The target is a GIY-YIG domain-containing protein from Candidatus Omnitrophota, possibly one domain of a longer chain. Its site combines strand, helix and loop surfaces, with hydrophobic patches among charged side chains.

Target sequence: MRRKTLVVRKESKREGRFWAYIVECIDGTYYTGFTNDLEKRIKRHNDGLASKYTRSRLPVKFVWTKEYRQLGLALKAEIMIKGLTRLQKESLVKGKQL

Starting antibody Fv: VH: EVKLHQSGAELVNPGASVKISCKAPGYGSDNAPTEWVKQRPGHGLEWIGEILPSIGKANYNEKFKDKATFTADTSSNTAYMQLSSLTSDDSAVYYCAKGVYSYWGQGTTVTVSS VL: DIELTQSPSSMYASLGERVTITCKASQDISDRLNWFQQKPGKSPKTLIYHTSRLNDGVPSRFSGSGSGQDYSLIISSLEFEDMGIYYCLQRVGRPPTFGGGTKLELK

Here is the predicted structure of the unmutated complex.
């Protein structure tokens, strides 16, 4: 029997460890992103190398993360979270349902 | 509503270690940092540090980096703080908090005997 | 570290009195100040976040104000249940730091 992994036929189905996240900036605003390495990503943000938005609002720190096993799921989560209002993001950070 | 439940009071000898638990049943306890705070009588509140349970990443206040060690067990929604090499200065009430201080544990009293 | 200096360290006040507690930061914290109440034998409870936003369930007699380095918590008409210790917190600097507390006692 040929070994069938659910390894990605396209990049969006790539398996691994991925995260969607929210960081809090120094001015209190939120920034939403995704990554395959939270430690490297927060370092890139705080080194001013990750995004224009956070670069002018350092330091940043994680206030919410969620792990996904497929790249496409993490990207989908990032898009959904970016569409939330500030109050909805606050509720998510506080552990409430949206 | 999320409620944080901490382990019970500890009476310990100098030089010993203690491990305090903080259980957060309900919404994804691994999704947000767990913060740890020390309160000594008459000394107010001190931030010890935090752990992001999803990857086990801890950030410590420099004052406590050789005193406290954070771990987390996401399967049980429980975070832990171990205090080592206990002295009388470590006698305090210790709190956990989550959701940017939206939820607090009830506190764990640690008493280091003389 | 950013130091938060609360004033007064303790006070007595009468029922119905207007109470003002101040918190001064050693540097600008950009309106990012939280206030907590701790009743005897209890854990802290969030009253106000982001300088002036009341947390859910907090009575409207509580208010917060300030900017830059200077912040205040105001109780417009003191009630018996308001006795306890009040703390301010900043999370702008690393590490986060608390004020030394203000003990509020009934006269």
């Amino acid at each position: 029997m040929r070994r069938k992994t659910l390894v990605v036929r396209k990049e969006s189905k790539r398996e691994g460890r991925f995260w969607a996240y929210i960081v809090e900036c120094i001015d209190g605003t939120y920034y939403t992103g995704f990554t395959n390495d939270l430690e490297k990503r927060i370092k890139r943000h705080n080194d001013g190398l990750a995004s224009k938005y956070t670069r002018s609002r350092l330091p940043v720190k994680f206030v919410w993360t969620k792990e996904y096993r497929q790249l496409g799921l993490a990207l989908k989560a990032e898009i959904m979270i970016k569409g939330l209002t500030r109050l909805q993001k606050e509720s998510l950070v506080k552990g409430k349902q949206l | 509503e999320v409620k944080l439940h901490q382990s019970g009071a500890e009476l310990v000898n100098p030089g010993a270690s203690v491990k305090i638990s903080c259980k957060a049943p309900g919404y994804g306890s691994d999704n947000a940092p767990t913060e740890w705070v020390k309160q000594r009588p008459g000394h107010g509140l001190e931030w010890i540090g935090e752990i992001l349970p999803s990857i086990g990443k801890a950030n410590y206040n420099e004052k406590f980096k050789d005193k406290a060690t954070f771990t987390a067990d996401t399967s049980s929604n429980t975070a832990y703080m171990q205090l080592s090499s206990l002295t009388s200065d470590d006698s305090a009430v210790y709190y956990c908090a989550k959701g940017v201080y939206s939820y607090w544990g009830q506190g764990t009293t640690v008493t280091v005997s003389s | 570290d950013i130091e938060l200096t609360q004033s007064p360290s303790s006070m007595y006040a009468s029922l119905g009195e207007r109470v003002t507690i101040t918190c001064k930061a050693s540097q600008d914290i950009s309106d990012r100040l939280n206030w907590f109440q701790q009743k005897p034998g209890k854990s802290p409870k969030t009253l106000i976040y982001h300088t002036s936003r009341l947390n859910d369930g907090v009575p409207s007699r509580f208010s917060g104000s300030g900017s830059g380095q200077d912040y205040s918590l105001i109780i417009s008409s003191l009630e018996f249940e308001d006795m306890g210790i009040y703390y301010c917190l900043q999370r702008v600097g690393r590490p986060p730091t608390f004020g030394g507390g203000t003990k509020l006692e009934l006269k």

Structures and binding outcomes here are all computed; none is measured. Binder residues carry the prefix HC (heavy chain) or LC (light chain), and unprefixed residues belong to the target. Numbering runs sequentially along each chain rather than following an antibody scheme.

Initially, the HC lies along the strand from F62 to T65 and reaches L38, E39 and K94, while the LC forms salt bridges with E24, E90 and K96. Each step is compared with the parent sequence, the best design up to that point.

Once the HC E50D variant is considered, binding is expected to increase relative to the parent sequence. Neither acid makes a steady target contact from this CDR-H2 position in these models. Elsewhere, HC V100 gains packing on V63 and V93, LC Y49 packs on E90, and HC Y103 releases K94. The shorter side chain may act indirectly, letting the interface settle differently. The substitution is kept.

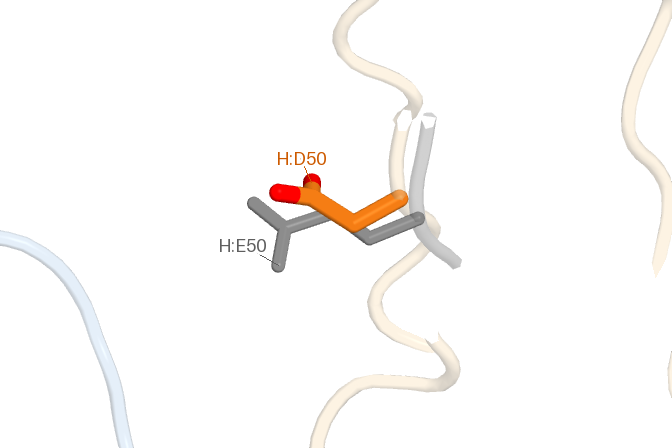
HC E50D, with the old side chain gray and the new one orange; target residues, blue in the close-ups, are too distant to appear here. Throughout, dashed lines are the polar contacts of just the one model drawn; the description keeps to bonds found in a majority of the models.

Introduced into the parent sequence, HC V100Y produces a large predicted loss in binding. The CDR-H3 valine rests on V63 and V93, a natural match of small hydrophobic groups. The tyrosine variant cannot be placed reliably on the target, so its contacts offer no explanation.

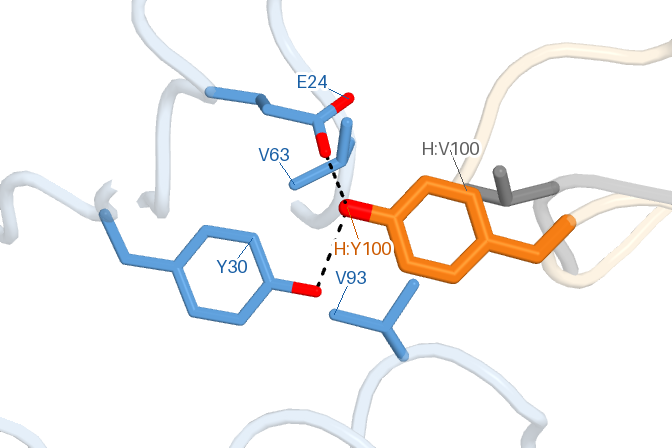
HC V100Y with target E24, Y30, V63 and V93.

With HC S102N and LC Y49L, predicted binding is sharply down. In the parent sequence, HC S102 in CDR-H3 lies against K94, and framework residue LC Y49 both packs on and hydrogen-bonds to E90 and K94. Leucine cannot supply those bonds, but the variant has no dependable binding geometry, and neither substitution is isolated.

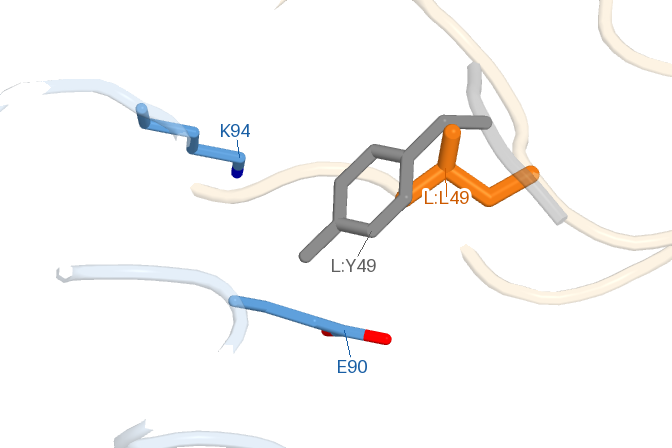
LC Y49L, overlaid on the earlier design's pose, with target E90 and K94.

When HC N31D, HC S102A and LC Y49S are combined, binding is expected to fall steeply. HC N31 in CDR-H1 normally lies along W64, T65 and K66, pairing its backbone with T65. This variant adds a charge there while shrinking two side chains beside K94. Again no reliable complex emerges, and the loss cannot be apportioned.

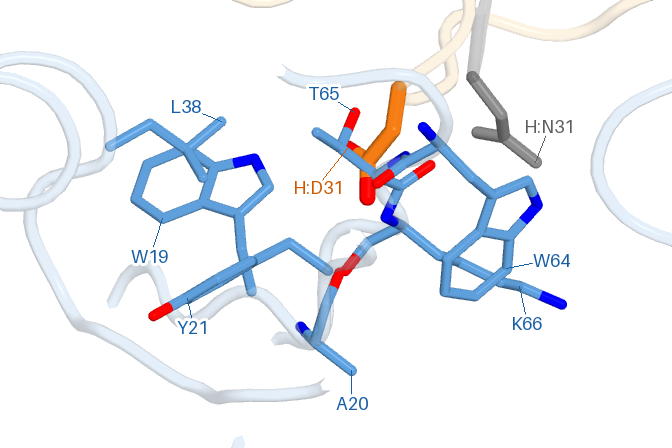
HC N31D, overlaid on the earlier design's pose, with target residues including W64, T65 and K66.

Together, HC N31Q and HC A32Q produce a predicted gain in binding. HC Q31 preserves the asparagine's strand contacts and adds a hydrogen bond to W64, plausibly through its longer reach. HC Q32 only grazes V63 and the L92–G95 stretch. Elsewhere, HC K57 gains a salt bridge with E39 as HC I55 leaves that residue, and LC R32 packs on E24 and I26. Both substitutions carry forward, their individual contributions unresolved.

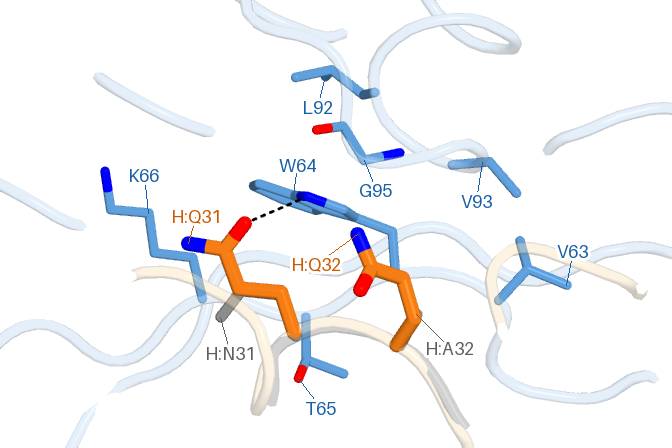
HC N31Q and HC A32Q with target V63–K66, L92, V93 and G95.

For HC K57R, HC V100Y and LC N55D, modelled binding is far below that of the parent sequence. The new contacts look reasonable: HC R57 keeps the E39 salt bridge and reaches I42, HC Y100 hydrogen-bonds to E24, and LC D55 pairs with K94 and K96. However, HC S102 loses its packing on K94, and LC R32 its packing on I26 and D27. Added polar contacts evidently need not improve a prediction.

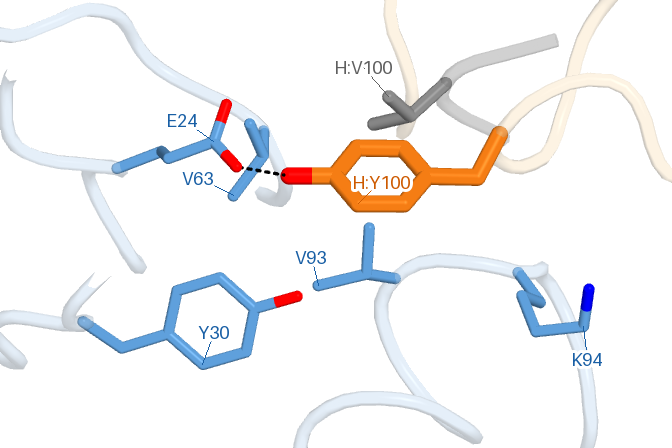
HC V100Y with target E24, Y30, V63, V93 and K94.

With the LC V92R variant, binding is expected to stay level. Valine and arginine both pack on I26 from CDR-L3, suggesting that arginine's aliphatic stem can stand in for a small hydrophobic side chain. The parent sequence is unchanged.

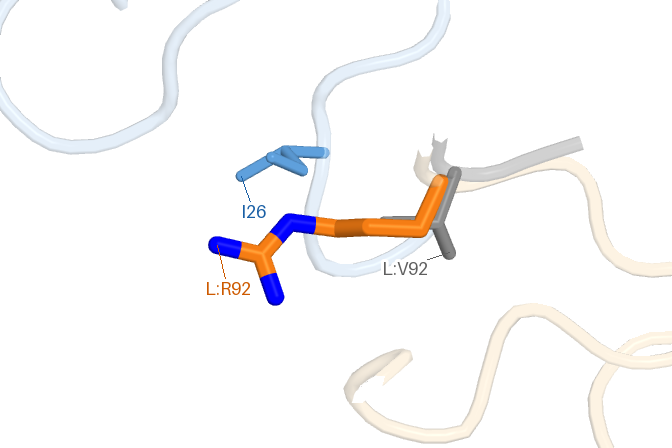
LC V92R with target I26.

Introduced together, HC S54P, HC K57R and LC V92R improve predicted binding. In CDR-H2, HC P54 only skims W19, L38 and T65, much as serine does, and HC R57 gives up the lysine's E39 salt bridge. LC R92 remains on I26. These contacts do not explain the gain, though proline may stiffen the loop. Since LC V92R alone is neutral, the HC pair or the combination is probably responsible. All three are retained.

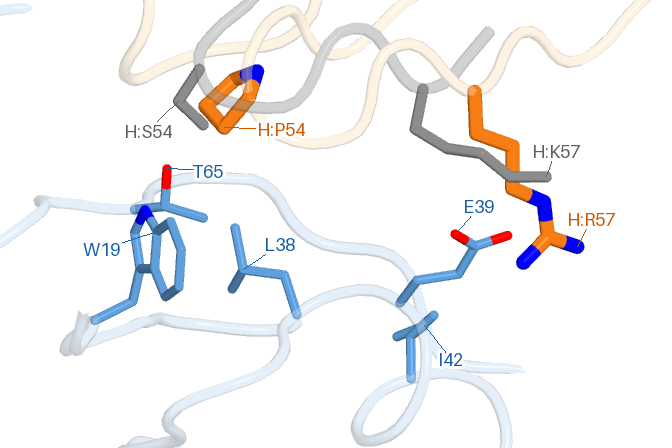
HC S54P and HC K57R with target W19, L38, E39, I42 and T65.

LC R32Y sends predicted binding sharply down. The CDR-L1 arginine forms a salt bridge with E24, hydrogen-bonds to the backbone of C25 and I26, and packs on G28. Tyrosine keeps only the G28 contact, and LC R91 now sits near the like-charged K61. This loop appears to suit a long cation with several hydrogen-bond donors.

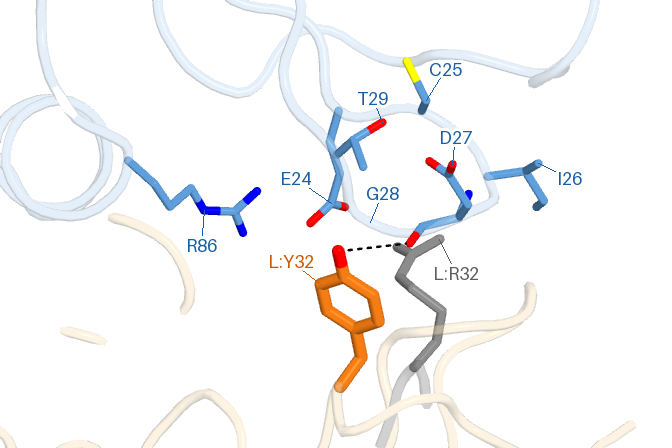
LC R32Y with target E24–T29 and R86.

When HC V100Y is paired with LC R32L, binding is expected to decrease. LC L32 touches I26 but cannot reproduce the arginine's polar bonds. HC Y100 hydrogen-bonds to E24 while staying on V63 and V93, perhaps compensating in part. HC P54 gains packing on W19 and L38, but the salt bridge from HC E35 to K61 disappears.

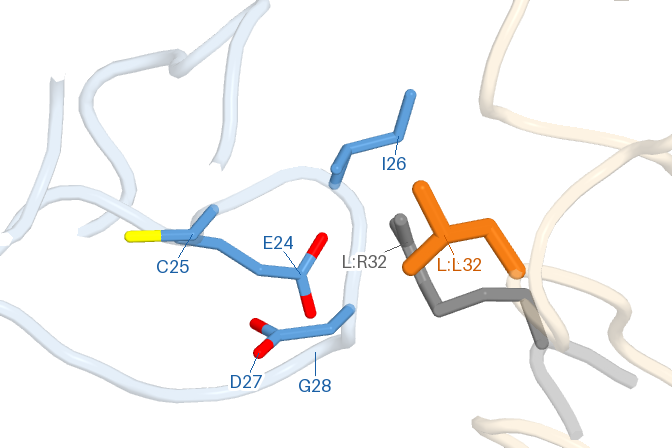
LC R32L with target E24–G28.

The combination of HC S29L and HC V100Y produces no net change in predicted binding. HC position 29, in CDR-H1, has no steady contact as either residue. HC Y100 trades V63 for packing and hydrogen bonds with E24 and Y30. HC Q32 engages L92 and V93, while HC S102 leaves K94 and LC Y49 stops packing on E90. Tyrosine can thus be accommodated, with gains and losses apparently cancelling. The parent sequence stands.

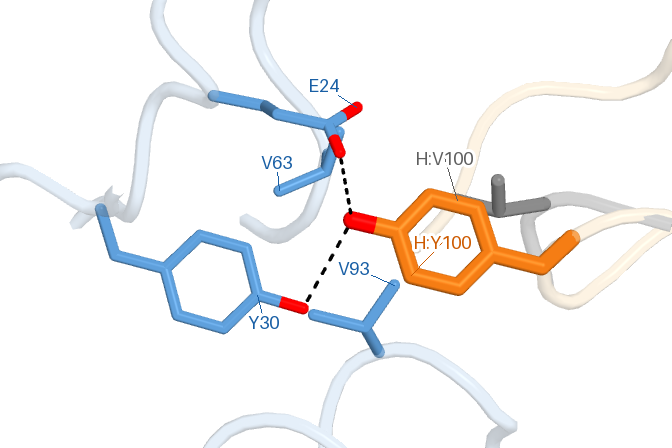
HC V100Y with target E24, Y30, V63 and V93.

With HC S29L, HC V100Y and LC T51A, computed binding is flat against the parent sequence. HC Y100 again reaches E24 and Y30 at the expense of V63, and HC L29 merely brushes K94 and G95. LC position 51 in CDR-L2 makes no steady contact before or after, consistent with alanine adding little. None of these is adopted.

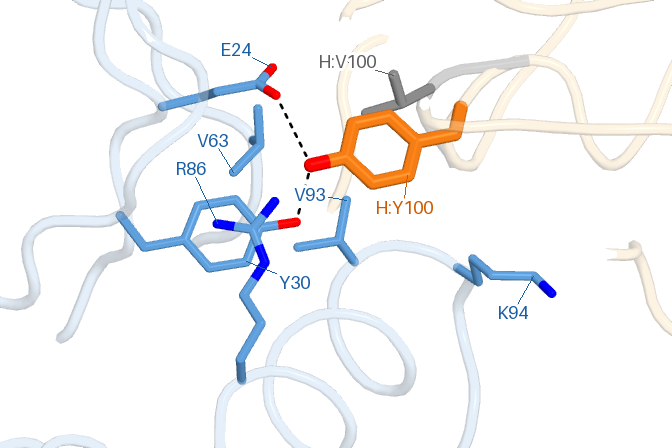
HC V100Y with target E24, Y30, V63, R86, V93 and K94.

Once HC P33A is made, binding is expected to weaken. The CDR-H1 proline packs on K61 and V63, whereas alanine holds no steady contact. The ring probably provides a compact nonpolar surface against the strand and may also restrain the loop.

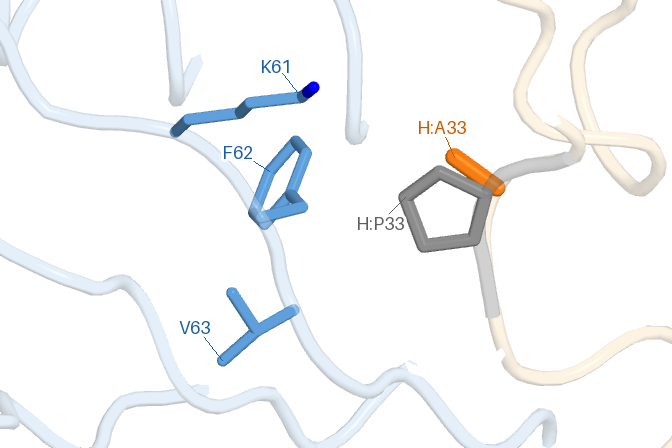
HC P33A with target K61, F62 and V63.

Introducing HC V100Y, LC D31N and LC R32L produces a predicted loss in binding. LC position 31 makes no steady contact in either form, and LC L32 retains only packing on G28. HC Y100 bonds to E24, but a salt bridge between HC D50 and K61, present in the parent sequence, is lost. Removal of the arginine is a likely contributor, although it is not isolated here.

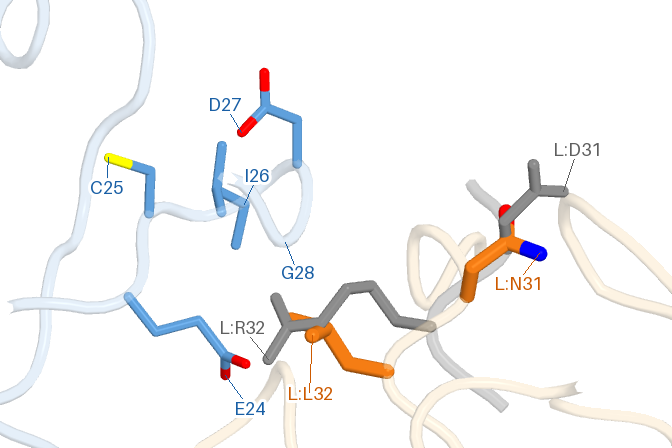
LC R32L and LC D31N with target E24–G28.

For HC A58T with HC V100Y, predicted binding is down. Neither residue at HC position 58 in CDR-H2 steadily touches the target. HC Y100 contacts E24 and V93 but leaves V63, without the Y30 contacts seen alongside HC S29L. The tyrosine's effect seems to depend on the surrounding sequence.

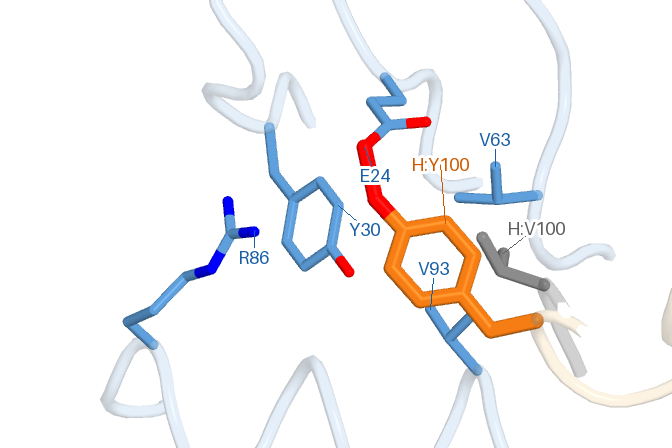
HC V100Y with target E24, Y30, V63, R86 and V93.

In the LC R32H variant, binding is expected to drop steeply. Histidine, shorter and mostly uncharged, makes only glancing contact with E24, D27 and G28. The arginine's salt bridge and backbone bonds vanish, HC E35 loses K61, and LC R91 approaches that lysine. As with tyrosine here, the disturbance seems to spread to neighbouring charges.

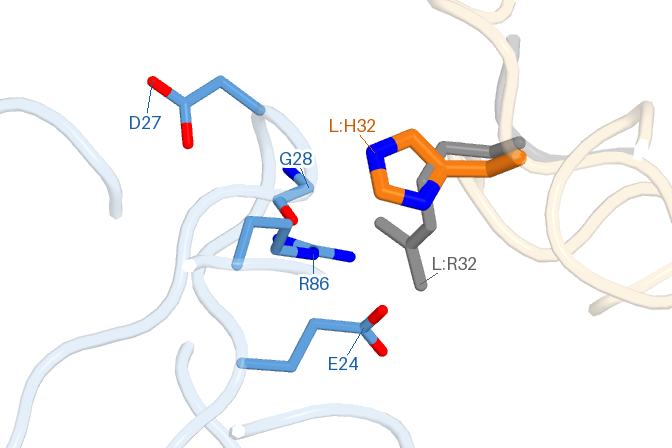
LC R32H, with the old binder overlaid on the new pose, beside target E24, D27, G28 and R86.

Together, HC D30T and HC Q31F leave predicted binding essentially unchanged. HC F31 keeps the backbone pairing with T65 but loses the glutamine's W64 hydrogen bond and its packing. HC T30 now packs on W64, and backbone bonding extends from HC S29 to E67. Because this contact relies partly on the main chain, it may tolerate different side chains. The pair is not kept.

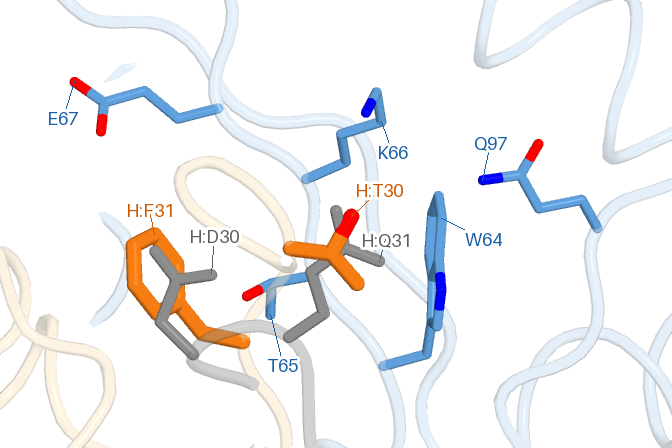
HC D30T and HC Q31F with target W64–E67 and Q97.

With HC S102L, modelled binding is down. Leucine packs on K94 as serine does, but LC N55 loses its hydrogen bond to that lysine, and new CDR-H2 packing on W19, L38 and F62 does not make up the difference. The larger, nonpolar side chain may disturb the polar groups around K94.

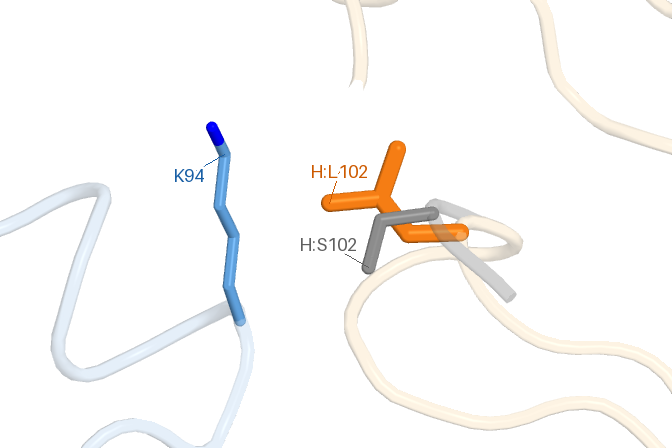
HC S102L with target K94.

The best design overall carries HC N31Q, HC A32Q, HC E50D, HC S54P, HC K57R and LC V92R. It is predicted to bind far better than the starting Fv, with moderate confidence in the modelled interface.

Final sequence: VH: EVKLHQSGAELVNPGASVKISCKAPGYGSDQQPTEWVKQRPGHGLEWIGDILPPIGRANYNEKFKDKATFTADTSSNTAYMQLSSLTSDDSAVYYCAKGVYSYWGQGTTVTVSS VL: DIELTQSPSSMYASLGERVTITCKASQDISDRLNWFQQKPGKSPKTLIYHTSRLNDGVPSRFSGSGSGQDYSLIISSLEFEDMGIYYCLQRRGRPPTFGGGTKLELK

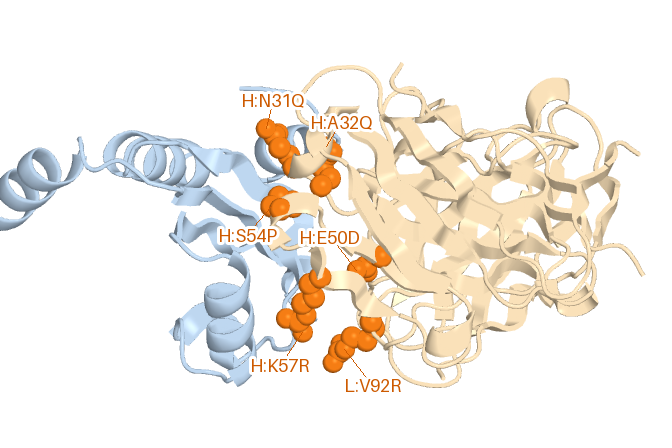
The final complex, with the target pale blue, the binder pale orange and side chains that differ from the start as orange spheres.

Against this target, the predictions most clearly favor arginine at LC 32, serving E24 and the adjacent loop backbone; tyrosine and histidine there are very costly, and leucine variants also fall short. Around V63 and V93 they favor compact nonpolar residues, HC P33 and HC V100. Alanine at the former loses contact, and tyrosine at the latter at best breaks even in combination.

Along the strand, the favored design pairs the backbone of HC 31 with T65, has glutamines at HC 31 and 32, and sets the acids HC E35 and HC D50 against K61. HC L52 and HC I55 cover F62 and L38, and LC R91 also meets E24, though these three are never varied. Around E90, K94 and K96, the predictions favor keeping the small HC S102 together with LC Y49, LC R53, LC N55 and LC D56, although only the serine is tested alone. They disfavor leucine in its place, and trading any of these established contacts for new ones that merely look complementary.